# Mutating a minibinder against tubulin-specific chaperone A

The target was tubulin-specific chaperone A from Xylaria bambusicola.

Target sequence: MPAPSPLVIATQSVQRLVKEDSYYRKELAQQTERVKKIEAELKTSPDSADGNAAFILKQEQKAVEETRGIFVPLRERIVEAMQRLEERIATAESEGAAADDIAQGNEALKLARDLKPPVA

Starting binder: SEEEEEEEERLARLEEEAAAELRREMAERLEERRRGGAMTEEEKEEVKRELDEIAEELFDEVDEVAAGSERALKIKKRLYRLVFRLAEEARQ

The two are predicted to dock like this:
Amino acid sequence: MPAPSPLVIATQSVQRLVKEDSYYRKELAQQTERVKKIEAELKTSPDSADGNAAFILKQEQKAVEETRGIFVPLRERIVEAMQRLEERIATAESEGAAADDIAQGNEALKLARDLKPPVA
Amino acid sequence: SEEEEEEEERLARLEEEAAAELRREMAERLEERRRGGAMTEEEKEEVKRELDEIAEELFDEVDEVAAGSERALKIKKRLYRLVFRLAEEARQ
Repeated sequence: MPAPSPLVIATQSVQRLVKEDSYYRKELAQQTERVKKIEAELKTSPDSADGNAAFILKQEQKAVEETRGIFVPLRERIVEAMQRLEERIATAESEGAAADDIAQGNEALKLARDLKPPVA
Repeated sequence: SEEEEEEEERLARLEEEAAAELRREMAERLEERRRGGAMTEEEKEEVKRELDEIAEELFDEVDEVAAGSERALKIKKRLYRLVFRLAEEARQ
């Protein structure tokens, strides 16, 4: 099997990183929802039946902050991969490379550009 | 399956080695801080960036074994969280 071209490799790198961003955003949303549930329970029933809801809340809030910390370094990696992909597309266009590979590269760039801003 | 067990074993070793590498690298930079005096906020941010770069090289190794797998994604998440914790400890 022939080795993938530098353009295809750069395209796949961007696609993988975009998928990773989506995966971790889903986890952050789930963690945030859990925090909201615990906060609501403490507000309506301060004497929680499990006796340690405040400690559980603190642990879940810490988990949220740890997950939030993923997105800045991941976005930096995405930006670098996008820059490399842009360079490979430009080279491929000047050399007359396969139109399908260029189209996939441009599609990957669009997906990456459409990502939500990094979570702050 | 035997192939899945080998992959999991390789990933477990990579994660353990990556975590040890990140801790060692942070410790080395903190030692330099104590010998060179107080770190500026700029130097603290630079150390975090250096750890992020090391983590990214380690993620490339994980991807060579099992790119796209759920196991690889979980390992990368745990390593990102480790970098975050180490950077928070260094800021104290």

All structures and binding effects here were predicted by computation, not measured in a laboratory.

## Helix 2 and the length of helix 3

Trial 1 changed R to N at position 49, a helix 2 site with no lasting target contact. All told, the variant was predicted to bind more weakly than the starting design, which remained the reference. N49 was also out of contact, and binder F84 lost target E65. Asparagine's poor helix propensity may have mattered.

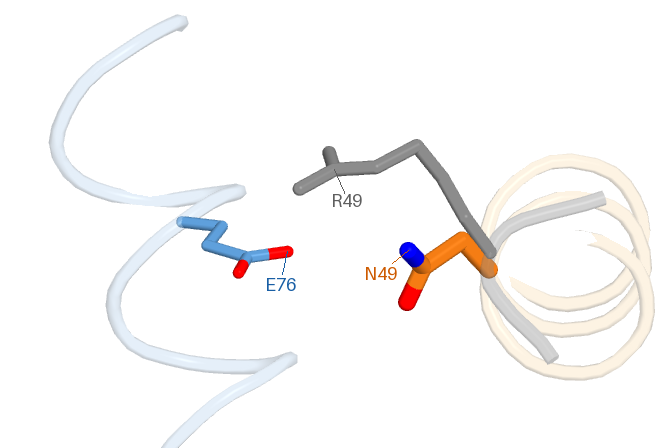
R to N at position 49 near target E76, with the old side chain gray, the new one orange and target residues blue. Only one of the repeated predictions is pictured each time, with dashes for its possible hydrogen bonds; the discussion ignores those that don't recur across predictions.

Trial 2 changed L to F at position 73 in helix 3, where leucine lay against target E20 and Y23 and had a backbone hydrogen bond with Y24. The mutant was expected to bind more avidly and became the reference. F73 kept those contacts and added target K19, suggesting that the larger nonpolar group covered this patch better.

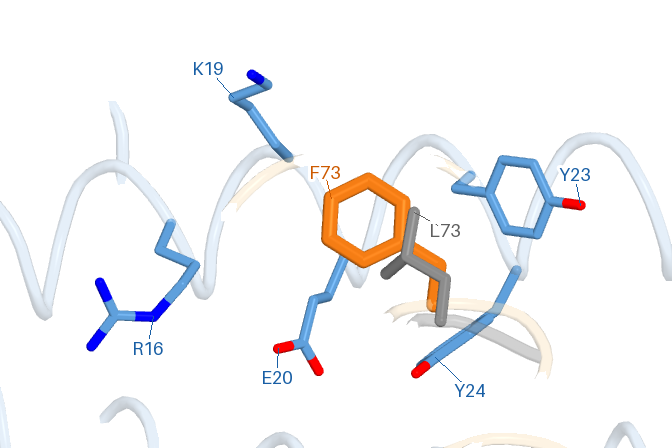
L to F at position 73, with target R16, K19, E20, Y23 and Y24.

Trial 3 combined R to M at position 81 with F to L at position 84. R81 had a salt bridge to target E66 and touched I70, while F84 covered target E65, E66 and G69. Predicted association was strongly disfavored relative to the reference, and both were dropped. M81 kept only I70, and L84 met target P73 instead. Losing hold of E66 probably hurt, though neither mutation was isolated.

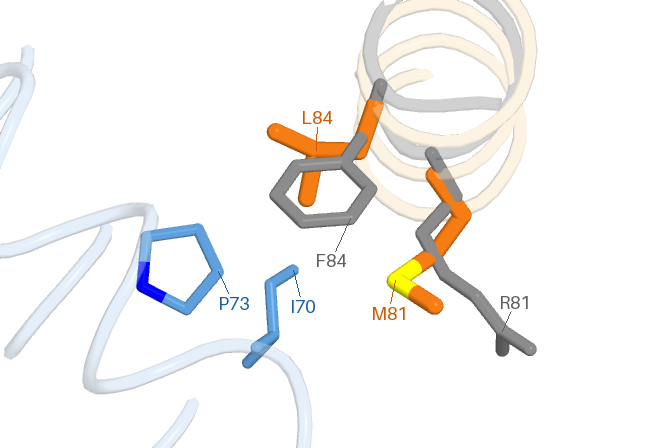
R to M at position 81 and F to L at position 84, the old binder overlaid on the new pose, with target I70 and P73.

Trial 4 paired K to R at position 48 with F to Y at position 73. K48 grazed target P73, and F73 spanned target K19, E20, Y23 and Y24. The model said the pair greatly weakened the interface, so neither was kept. R48 made no lasting contact, and Y73 lost K19. The added hydroxyl may have fitted poorly, but either mutation could have been responsible.

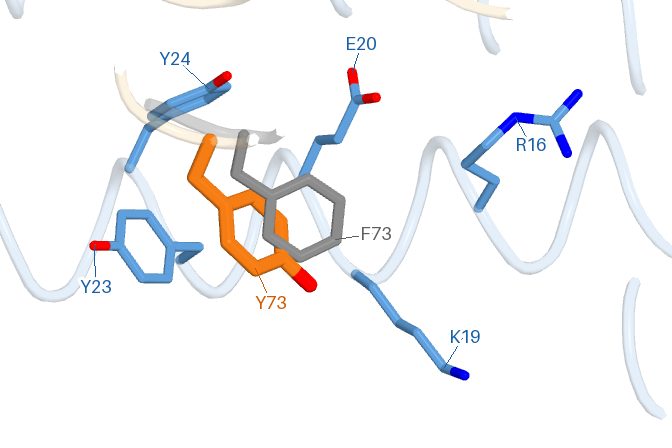
F to Y at position 73, with target R16, K19, E20, Y23 and Y24.

## Around target P73 and R77

Trial 5 changed E to N at position 56, where the helix 2 glutamate rested against target R77. Placed in the reference, it left predicted binding about where it was and was not adopted. N56 still touched R77, so a negative charge seemed unnecessary here.

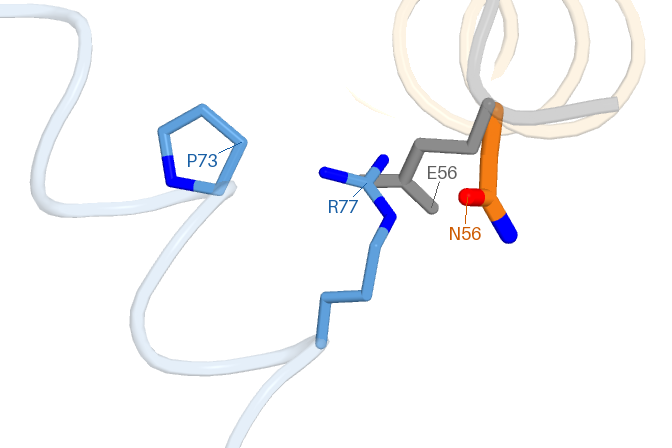
E to N at position 56, with target P73 and R77.

Trial 6 changed Y to M at position 80, whose helix 3 ring lay over target I70 and P73. This rendered the modelled binder less sticky, and the tyrosine stayed. M80 reached only I70, and binder D52 and F84 lost target P73 and G69, respectively. A broad ring probably spanned this nonpolar surface better than a thin chain.

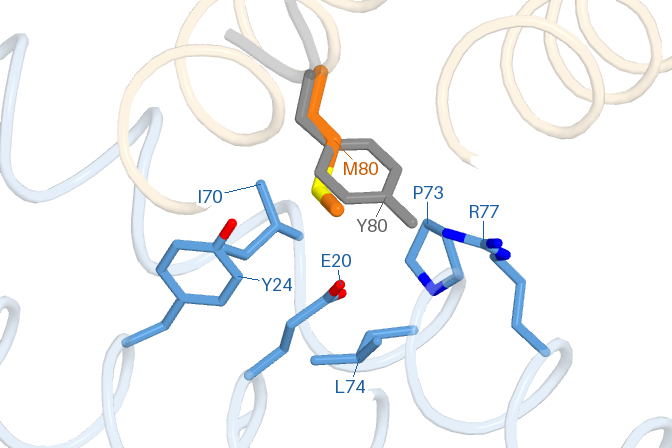
Y to M at position 80, with target E20, Y24, I70, P73, L74 and R77.

## Target R16 to E27 and the neighboring helix 2 contacts

Trial 7 changed K to E at position 74, where the helix 3 lysine leaned on target Y23. Overall, the variant was predicted to bind far more strongly and became the reference. E74 kept that contact and hydrogen-bonded to Y23. A carboxylate is a good acceptor for a tyrosine hydroxyl, which may have outweighed the new proximity to like-charged target E27.

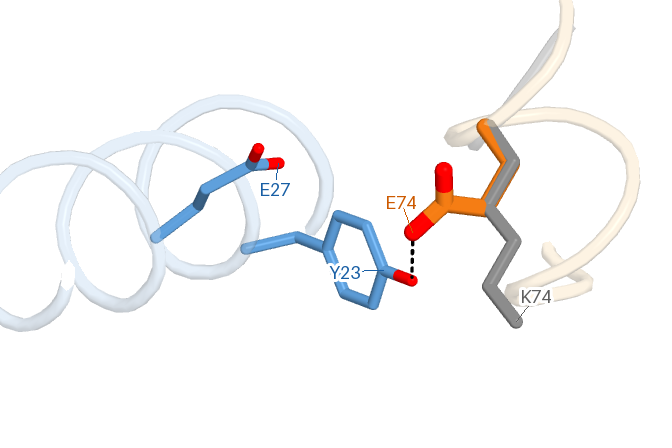
K to E at position 74, with target Y23 and E27.

Trial 8 changed D to Q at position 52, a helix 2 site touching target P73. The mutant was expected to bind much as the reference did and was set aside. Q52 also met P73, consistent with a contact that did not depend on charge.

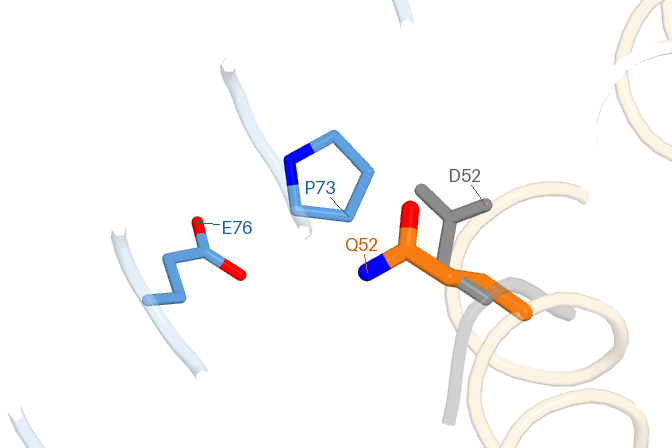
D to Q at position 52, with target P73 and E76.

Trial 9 changed K to R at position 76 in helix 3. The lysine formed a salt bridge with target E20, close to the positive target residues R16 and R77. For the binder carrying arginine, modelled association was heavily disfavored, and K76 was retained. R76 kept the bridge, pressed against E20 and remained near R77. These contacts did not explain the loss, though the bulkier group may have been awkward between the target's arginines.

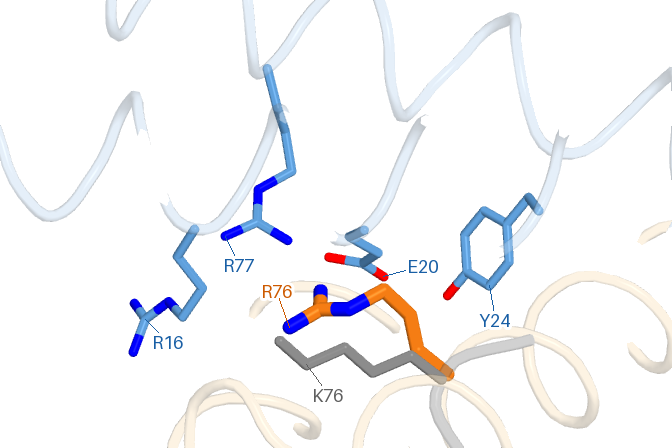
K to R at position 76, with target R16, E20, Y24 and R77.

Trial 10 changed F to N at position 73, replacing the ring that lay along target K19, E20 and Y23. According to the model, this sharply weakened the interface, and the reference stood. N73 lost both K19 and the backbone hydrogen bond with target Y24. A short polar side chain was probably unable to cover the patch.

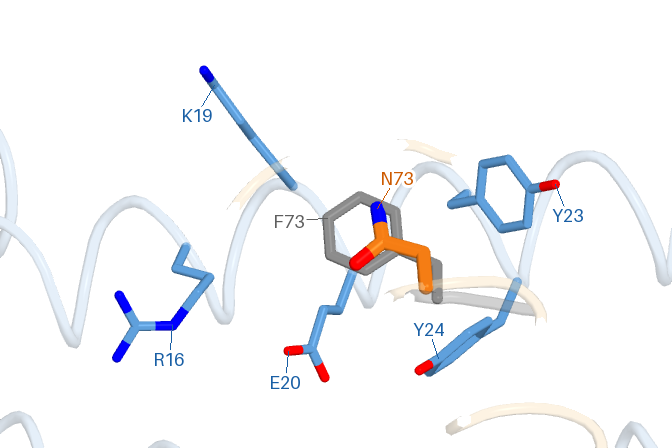
F to N at position 73, with target R16, K19, E20, Y23 and Y24.

Trial 11 changed E to M at position 56, the glutamate beside target R77. The mutation shifted predicted binding unfavorably and was discarded. M56 kept R77 and added target P73, so extra contact did not guarantee a gain. Since asparagine had been tolerated, the site may have preferred a polar side chain.

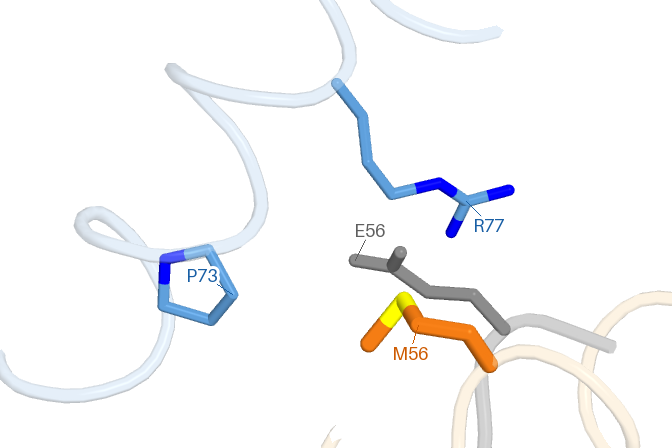
E to M at position 56, with target P73 and R77.

## Helix 3 along target Y24, E27 and E66

Trial 12 combined K to R at position 77 with R to I at position 85. K77 touched target Y24 and I70 and formed a salt bridge with E27, while R85 formed one with target E66. Together they made the binder far less sticky in the prediction, and neither went forward. R77 in the binder preserved the lysine's contacts, whereas I85 only brushed E66. The lost bridge was a plausible cause, although it was not tested separately.

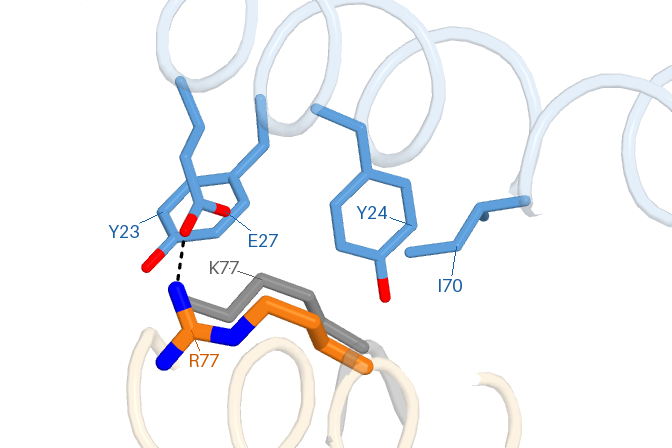
K to R at position 77, with target Y23, Y24, E27 and I70.

Trial 13 changed R to F at position 81. In this reference, the arginine had salt bridges to target E27 and E66 and touched A63 and I70. On balance, the variant was predicted to bind more weakly and was dropped. F81 lay against target E66, T67 and I70 but could not pair with either acid. As with the methionine in trial 3, nonpolar contact apparently did not replace the charge.

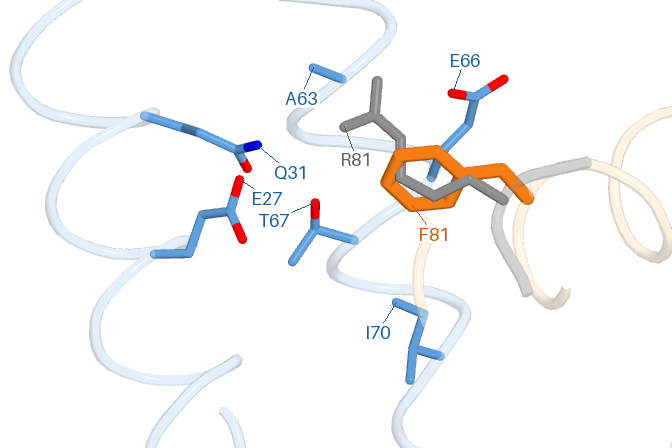
R to F at position 81, with target E27, Q31, A63, E66, T67 and I70.

Trial 14 paired F to M at position 73 with K to G at position 77. F73 covered target K19, E20 and Y23, while K77 touched target Y24 and I70 and bridged to E27. The double mutant was expected to bind more avidly and became the reference. M73 kept all the phenylalanine's contacts. G77 gave up the lysine's but gained a backbone hydrogen bond with Y24. Removing the side chain may have let the helix settle closer, though neither mutation could be credited alone.

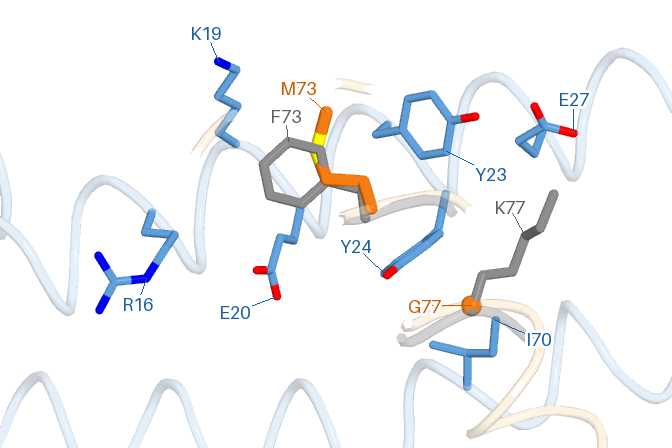
F to M at position 73 and K to G at position 77, with target R16, K19, E20, Y23, Y24, E27 and I70.

## The periphery of the interface

Trial 15 changed E to Q at position 88, late in helix 3 and without a persistent target contact. Predicted association was on par with the reference, which was kept. Q88 just grazed target E65, probably too lightly to matter.

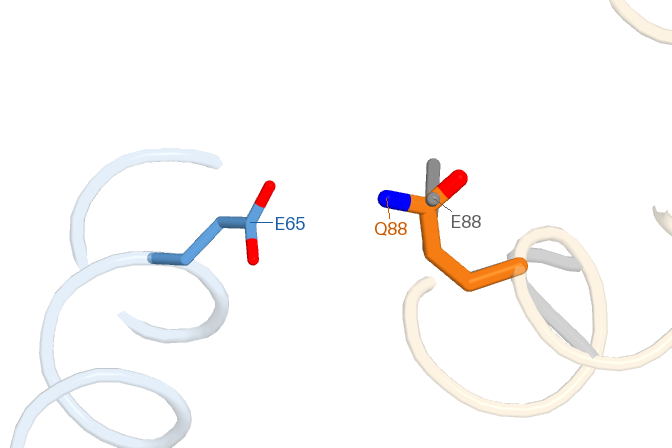
E to Q at position 88, with target E65.

Trial 16 changed E to L at position 57, a helix 2 site clear of the target. The model left the interface essentially intact, and the mutation was not taken up. L57 found no partner either, which likely explained the indifference.

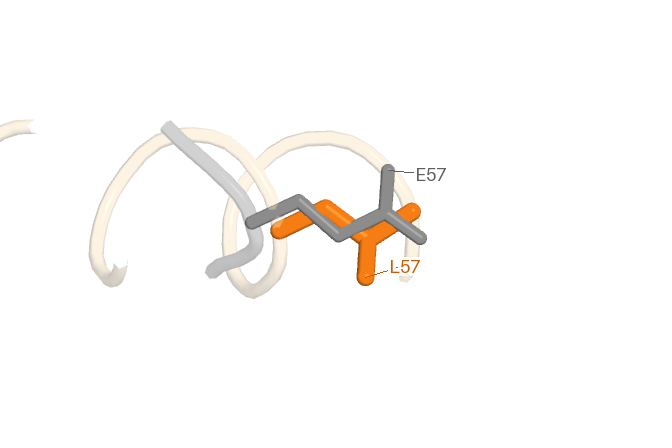
E to L at position 57, with no target residue near enough to draw.

Trial 17 changed R to K at position 33 in helix 1, also out of contact. Computed binding stayed roughly where it was, and the reference was unchanged. K33 preserved the charge and likewise sat away from the target.

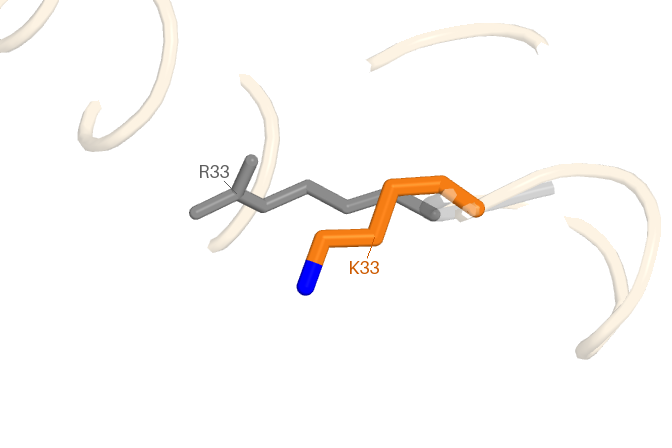
R to K at position 33, with no target residue near enough to draw.

## What the target wanted

The best design came from trial 14 and differed from the start by L to M at position 73, K to E at position 74 and K to G at position 77. Its interface was modelled with confidence, and it was predicted to bind far better than the starting design.

Final binder: SEEEEEEEERLARLEEEAAAELRREMAERLEERRRGGAMTEEEKEEVKRELDEIAEELFDEVDEVAAGSERAMEIKGRLYRLVFRLAEEARQ

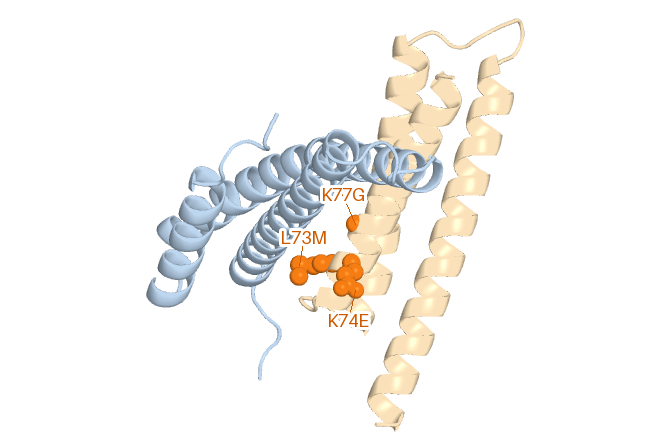
The final complex, with the target pale blue, the binder pale orange and side chains that differ from the start as orange spheres.

The predictions favored an interface carried mainly by binder helix 3. Position 73 suited a nonpolar side chain long enough to reach target K19 as well as E20 and Y23, either F or, alongside G77, M. Position 74 favored glutamate beside target Y23, although its hydrogen bond did not persist in the final model. Position 76 favored lysine against target E20, and position 77 accommodated glycine next to target Y24.

Farther along, the predictions favored aromatic Y80 over target I70 and P73, and positive R81 facing target E66. F84 and R85 also met E66 and seemed worth keeping, though each was changed only in a pair. On helix 2, positions 52 and 56 tolerated neutral polar replacements.

The predictions argued against asparagine at position 49 or 73, methionine at 56 or 80, arginine at 76, and trading the arginines facing target E66 for nonpolar residues.